The target was a MarR family winged helix-turn-helix transcriptional regulator from Sciscionella.

Target sequence: MPGKADTRELTQAASAMAYALTRGRIHERMAESCGVRLERASAALLRTLANAGTPMRTSDLAELLLVRPPHVTRQVTRLAEEGLVERAAHGSDRRANLVHITRKGRNVVTKLDAATHAWLETVLHEVPAEDVRAAARVMRAVAEGCES

Starting minibinder sequence: SEDREFRRFLFNLQLRLLMADLQNGDTSSIKSVITSLSKAFGLSLKETAELLAKDAERFIKRQEEQDDDLGWDPELIRRKISEEAEQAEEEERQ

This is the structural model for those sequences.
């Protein structure tokens, strides 16, 4: 039966994992592993455009990502400099700041996503399968306890 | 009695997982996080949303101090969280 020291270790491990998932260091390692030089904010914007499949206004990107509009403009500029997105103005009458992802940009998103999958397999490679299954059982038990 | 440390752990874990989703432009989990935390803490959906928004703002400040700025707008995040809480309240009435 787990004691208080065991549950403390579990909560510390879960917190460390959540912290790692929210830190830019994970993104930097994924980008490095697949040869992509892109900061996390730019990658998030690029993924959003890839998922949309159509050009988007910078104001719509800001609202969807819950970020300040000047931040979007800065990231679009950086992405355009790398050829990952293109700006388009749809006539002077609309004054639209549309942004669309290029084929090169889609390739970068694909590389980053593949690196993420490969990373998990690599870090778990040295972990016995029994331990992975036990961890999954523990996580399910915690999740089920939250819903009771 | 329930472990106060476990409740704190649960809230912090859910917040961090939510912020990770938001980093990827994924807001789909906000409603379920609010609902789960509301049940776990015995708080209204509105009270839970207010706490979540406050802690999200604190999280954003820490990231800005560490030069890991994603450009998040705390007002937009608070509004989105509030909207999802209102939607959850409407769904409970039906």
């Amino acid at each position: 039966m787990p004691g208080k020291a065991d549950t403390r270790e579990l909560t510390q491990a879960a917190s460390a994992m959540a912290y790692a998932l929210t830190r830019g260091r994970i993104h930097e390692r994924m980008a490095e592993s697949c040869g992509v030089r892109l900061e996390r904010a730019s990658a998030a914007l690029l993924r959003t455009l890839a998922n949309a499949g159509t050009p988007m206004r910078t104001s719509d990107l800001a609202e969807l990502l819950l970020v300040r509009p000047p931040h979007v403009t800065r990231q679009v500029t950086r992405l355009a400099e790398e050829g990952l997105v293109e700006r388009a103005a749809h006539g002077s009458d609309r004054r639209a700041n549309l942004v669309h992802i290029t084929r090169k940009g889609r390739n970068v998103v694909t590389k980053l996503d593949a690196a993420t999958h490969a990373w998990l397999e690599t870090v778990l490679h040295e972990v016995p399968a029994e331990d992975v299954r036990a961890a999954a059982r523990v996580m399910r038990a915690v999740a089920e306890g939250c819903e009771s | 009695s329930e472990d106060r440390e476990f409740r704190r752990f649960l809230f912090n874990l859910q917040l961090r997982l939510l912020m990770a989703d938001l980093q990827n432009g994924d807001t789909s989990s906000i409603k379920s996080v609010i609902t789960s935390l509301s049940k776990a803490f015995g708080l209204s959906l509105k009270e839970t949303a207010e706490l979540l928004a406050k802690d999200a703002e604190r999280f954003i400040k820490r990231q800005e101090e560490q030069d890991d700025d994603l450009g998040w707008d705390p007002e937009l995040i608070r509004r989105k969280i509030s909207e999802e809480a209102e939607q959850a309240e409407e769904e409970e009435r039906q």

Every structure and effect on binding described here came from computation, not experiment.

Adding W72F to the binder was predicted to tighten binding. In a binder loop, Trp72 had rested against target Leu66 while its backbone hydrogen-bonded to target Arg68. Phenylalanine kept both contacts and also reached target Val67, suggesting that the smaller ring fitted this hydrophobic patch better. Elsewhere, binder Thr27 met target Leu66, and binder Gln63 lost its hydrogen bond to the backbone of target Thr22. This mutant became the baseline.

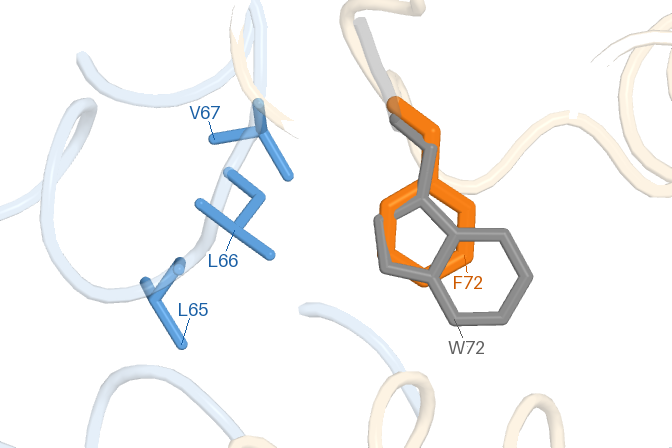
W72F beside target Leu65, Leu66 and Val67, with the old side chain gray, the new one orange and target residues blue. Dashes in these pictures mark polar contacts in a single prediction; the text counts only contacts that most of the models share.

The prediction for R16S/L17I/E64A/D73N was weaker binding, and the baseline stayed. In binder helix 3, Ala64 gave up the glutamate's salt bridge to target Arg68. The loop's Asn73 also lost contact with that arginine, though it kept its backbone bond to target Leu66. In helix 1, Ser16 still touched target Ala18, while Ile17 lost a marginal contact with target Leu21. A looser hold on Arg68 was a plausible cause, although no mutation was isolated.

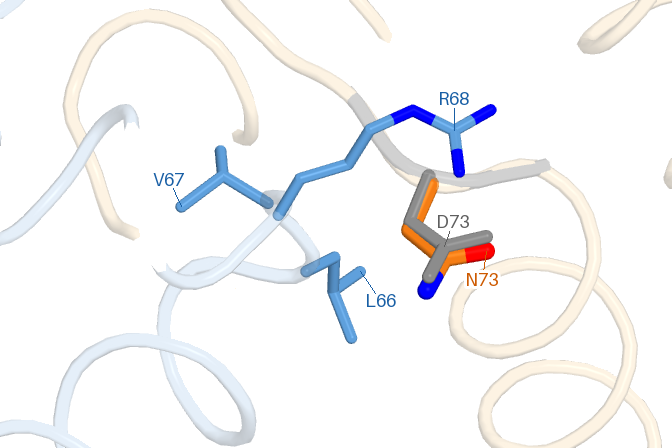
D73N with target Leu66, Val67 and Arg68.

With N24W/I77E in place, the modelled binding fell far behind the baseline's. Binder Asn24 had grazed target Ala44 and Arg47, and Ile77 in binder helix 4 had leaned on target Leu66. The mutant could not be placed reliably on the target, so its contacts were unknown. Crowding by tryptophan or a charge beside the leucine might have been responsible, and the pair was dropped.

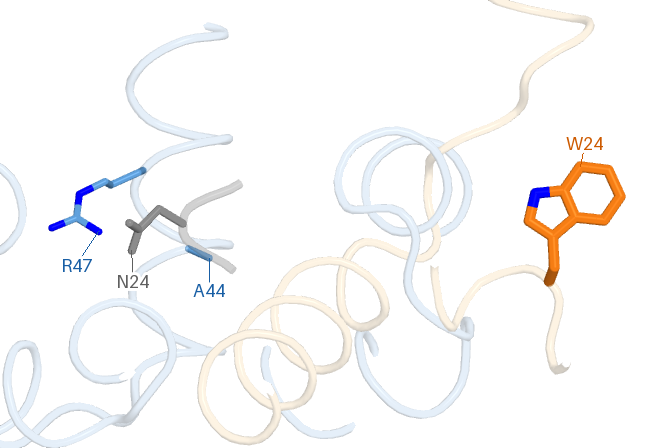
N24W, laid onto the baseline's pose, near target Ala44 and Arg47.

E2D/Q66W/D68N/G71S amounted to a neutral change in predicted binding and was not kept. Binder Asp2 preserved the salt bridge to target Lys4, and Trp66 lay against target Arg23 where glutamine had hydrogen-bonded. In the binder loop, Asn68 lost a faint contact with target Thr22, while Ser71 retained the backbone bond to target Arg68 and added contact with target His71. Gains and losses may have cancelled.

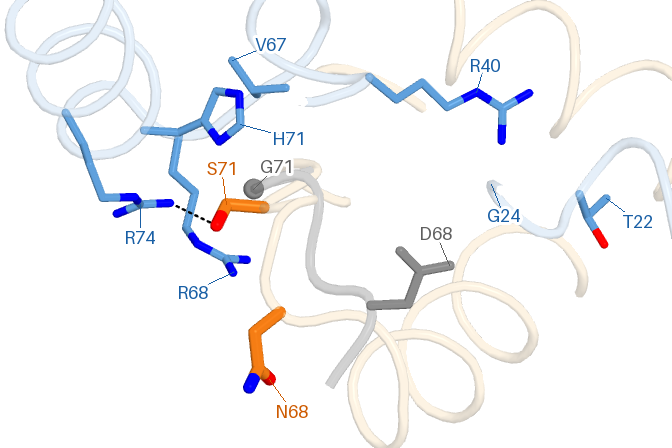
G71S and D68N amid target residues including Thr22, Arg40, Arg68 and His71.

Next came Q23M/L70Q: computed binding improved over the baseline. Met23 in binder helix 1 stayed against target Thr22 and Arg40 but gave up glutamine's hydrogen bond to the latter. The loop's Gln70 touched target Ala41 as well as Arg40, without the earlier backbone bond to target His71. Binder Arg16 and Asn24 gained hydrogen bonds to target Thr22 and Arg40, respectively. Methionine may have suited the nonpolar parts of those residues while its neighbours served their polar groups, but either mutation could have driven the gain. Both entered the baseline.

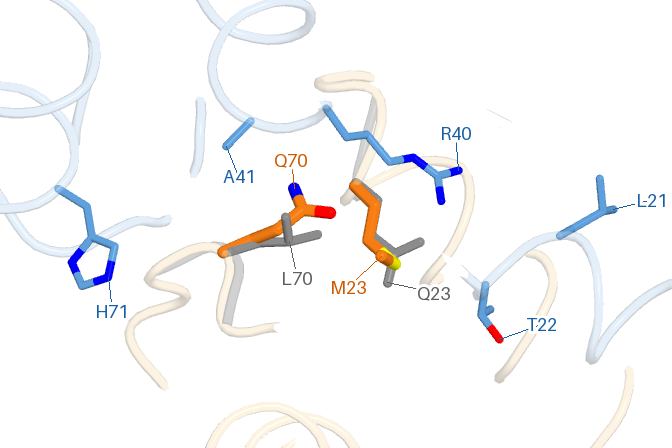
L70Q and Q23M with target Leu21, Thr22, Arg40, Ala41 and His71.

The Q14M/L76K substitutions were neutral for predicted affinity. Binder position 14 had no lasting target contact in either form. In helix 4, Lys76 kept leucine's contact with target Leu66, reached target Ala62 and formed a salt bridge with target Glu63. The extra contacts brought no clear benefit, perhaps because pairing charges costs them some hydration. The baseline was unchanged.

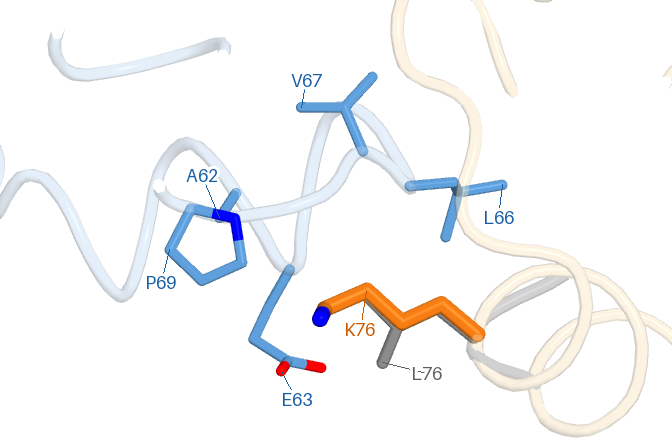
L76K beside target Ala62, Glu63, Leu66, Val67 and Pro69.

Adding A40M/F72Y was expected to make binding far weaker, and neither mutation was kept. Ala40 in binder helix 2 had just brushed target Cys146, and binder Phe72 had covered target Leu66 and Val67. No trustworthy arrangement emerged for the mutant. Methionine may have been too large, or tyrosine's hydroxyl unwelcome at a site that had accepted phenylalanine and tryptophan.

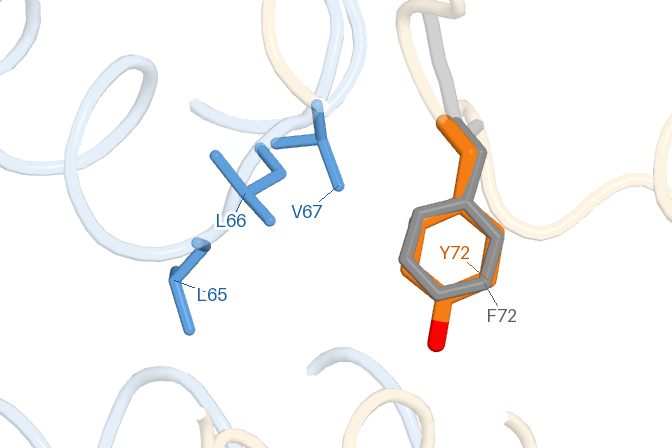
F72Y near target Leu65, Leu66 and Val67.

The calculations suggested that N24D/Q66E/L76K/I77V strengthened binding. Binder Asp24 and Glu66 turned hydrogen bonds into salt bridges with target Arg40 and Arg23, respectively. Binder Lys76 again paired with target Glu63 and now also bonded to the backbone of target Val67, while binder Val77 preserved the hydrophobic contact with target Leu66. Because L76K had brought no gain in an earlier combination, the acids facing arginines were an attractive but unproven explanation. All four mutations joined the baseline.

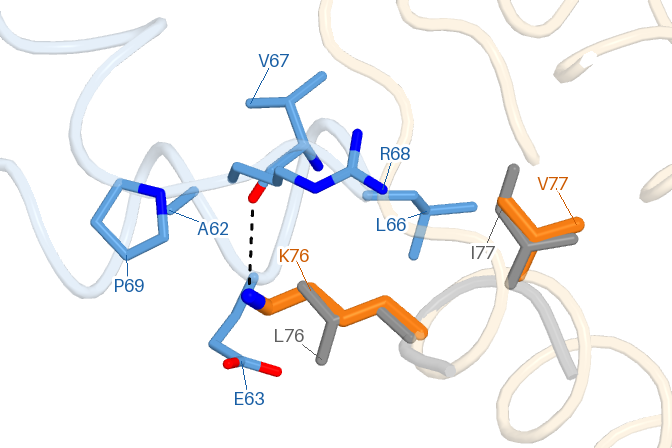
L76K and I77V with target residues including Glu63, Leu66 and Val67.

With T35K introduced, the mutant matched the baseline in predicted binding. Neither threonine nor lysine at this site in binder helix 2 made steady contact with the target, which probably explained the indifference. Thr35 stayed.

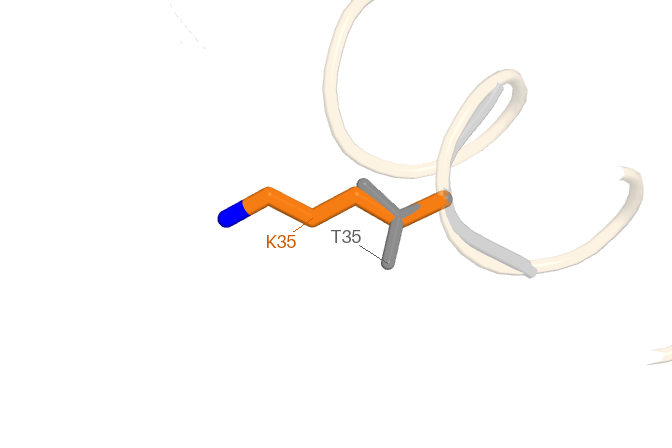
T35K, with no target residue close enough to be drawn.

L10N/D24G/P74S/R79A was best read as a large downgrade in modelled binding and was discarded. Binder Asn10 lost leucine's packing against target Cys146, and Ser74 lost proline's slight contact with target Arg68. Binder Gly24 and Ala79 gave up salt bridges to target Arg40 and Glu63, respectively. Glycine might also have destabilized helix 1, but with so many simultaneous losses the blame could not be assigned.

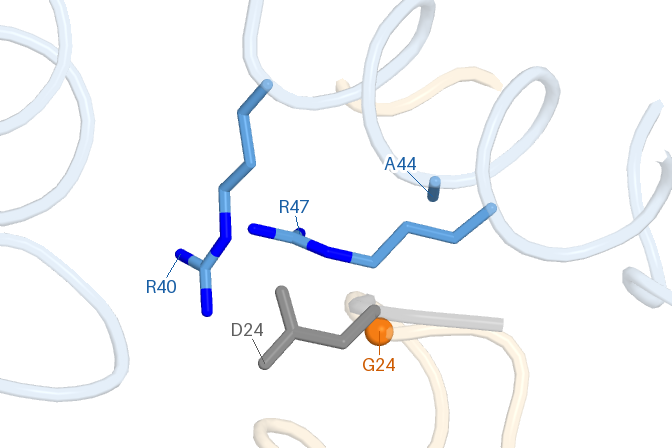
D24G facing target Arg40, Ala44 and Arg47.

Then came R79K: predicted binding held steady. Arg79 in binder helix 4 had formed a salt bridge with target Glu63, whereas lysine found no stable partner. This single mutation implied that the bridge was dispensable, possibly because binder Lys76 already engaged the same glutamate. The baseline kept its arginine.

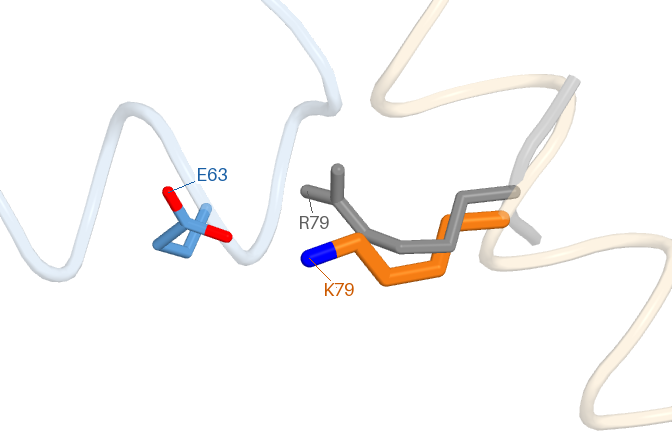
R79K near target Glu63.

The L17F/D73I substitutions reduced computed affinity and were left out. Binder Phe17 made fuller contact with target Leu21, and Ile73 kept aspartate's backbone bond to target Leu66 and its packing against target Val67 and Arg68. However, binder Leu22 and Thr27 came away from target Leu66, and binder Lys76 lost its bond to the target backbone. Local gains may have come at the price of shifting the wider interface.

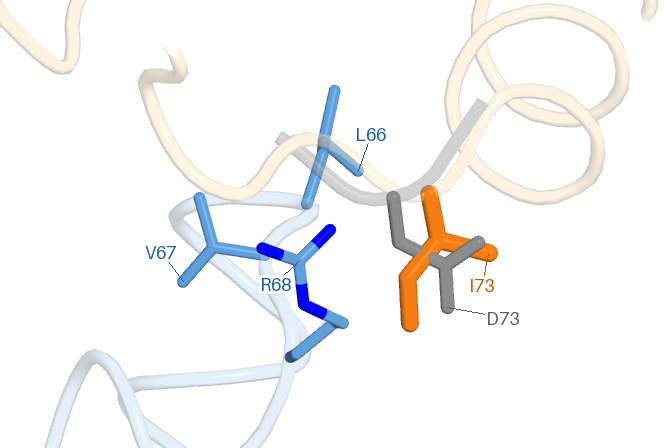
D73I against target Leu66, Val67 and Arg68.

Adding R16E/L22F/E66Q/D69E made no real difference to expected binding, so the baseline stood. Binder Gln66 lost the salt bridge to target Arg23, but Glu16 formed one instead and hydrogen-bonded to target Thr22, which suggested that either site could supply the acid. Binder Phe22 kept leucine's contact with target Leu66, although Phe72 slipped from it to target Val67. The loop's Glu69 came near target Glu39, a potentially repulsive pairing.

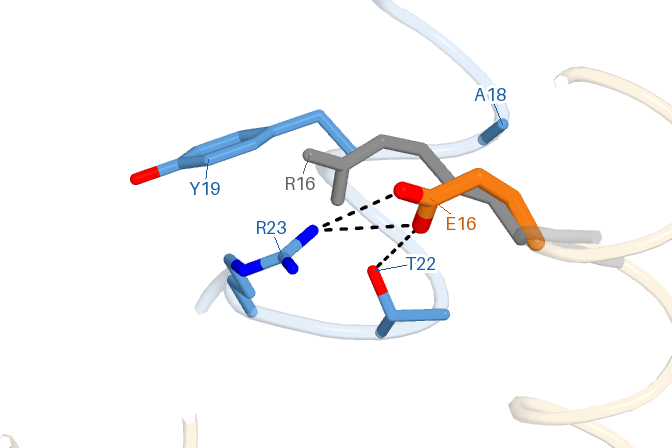
R16E with target Ala18, Tyr19, Thr22 and Arg23.

The forecast for F59S/E64Y was that it weakened binding. In binder helix 3, Ser59 lost the aromatic ring's contact with target Thr22, and Tyr64 only skimmed target Arg68 where glutamate had made a salt bridge. This was the second setback involving the removal of Glu64, though both included other mutations. The mutant was set aside.

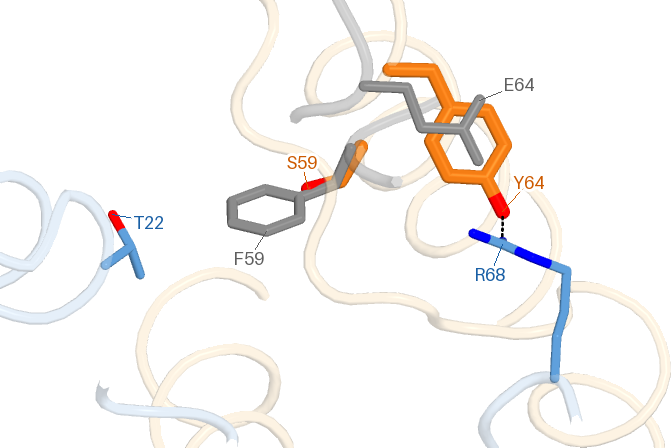
E64Y and F59S with target Thr22 and Arg68.

When E2D was made alone, the mutant was level with the baseline in modelled binding. The shorter acid at the start of binder helix 1 scarcely reached target Lys4, so glutamate's salt bridge there appeared to contribute little. Glu2 was retained.

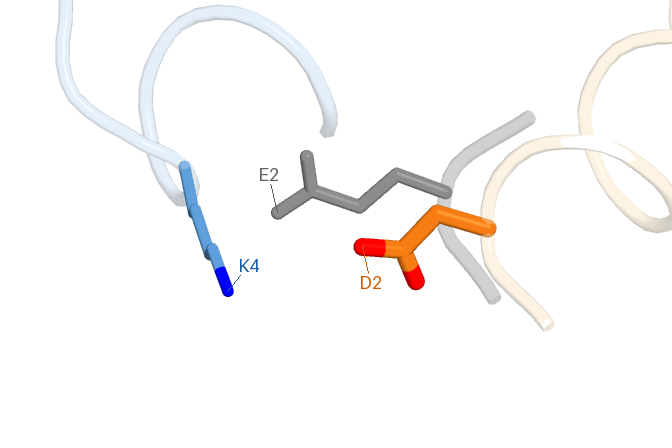
E2D beside target Lys4.

R16H could be thought of as neutral for predicted binding and was not adopted. Arg16 in binder helix 1 had lain against target Ala18 and Tyr19, while histidine touched target Ala18 and Thr22. Every residue tried here reached Ala18, and the long positive side chain seemed unnecessary.

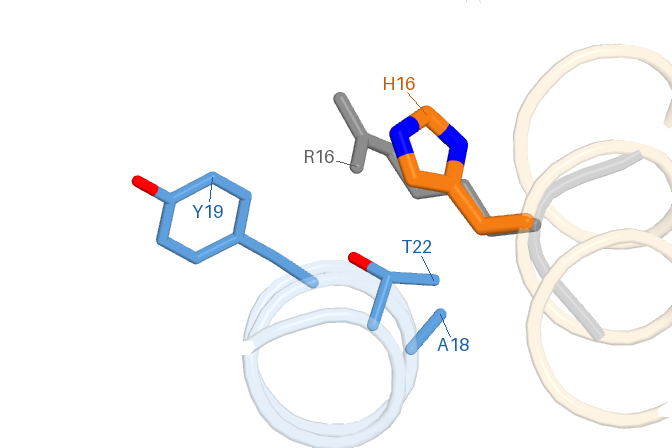
R16H with target Ala18, Tyr19 and Thr22.

The best design overall carried Q23M/N24D/Q66E/L70Q/W72F/L76K/I77V and was predicted to bind far better than the starting minibinder, with a confidently modelled interface.

Final sequence: SEDREFRRFLFNLQLRLLMADLMDGDTSSIKSVITSLSKAFGLSLKETAELLAKDAERFIKRQEEEDDDQGFDPEKVRRKISEEAEQAEEEERQ

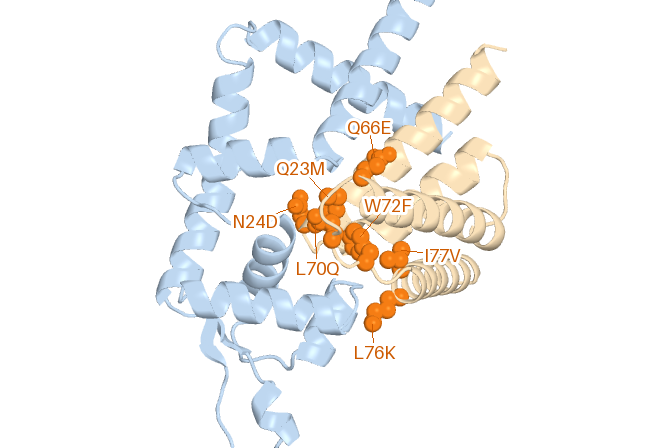
The whole final complex, with the target pale blue, the binder pale orange and side chains that differ from the start as orange spheres.

The predictions favored a binder that surrounded target Leu66 with nonpolar surface, supplied by Leu22, Thr27, Phe72, Val77 and the stems of Lys76 and Lys80, while the backbone of binder residues 71 to 73 hydrogen-bonded to the target loop. Phenylalanine at 72 was the only gain traced to a single mutation. They also favored designs with acids at binder positions 24, 64 and 66, facing target Arg40, Arg68 and Arg23, and with hydrophobic side chains at 10, 23 and 59 against target Cys146 and Thr22. Binder positions 2, 16, 35 and 79 tolerated the single changes tried. The changes to avoid, all inferred from combined mutations, were tryptophan or glycine at 24, an acid at 77, extra bulk at 40 together with tyrosine at 72, small polar residues at 10 or 59, and the loss of Glu64 or Asp73.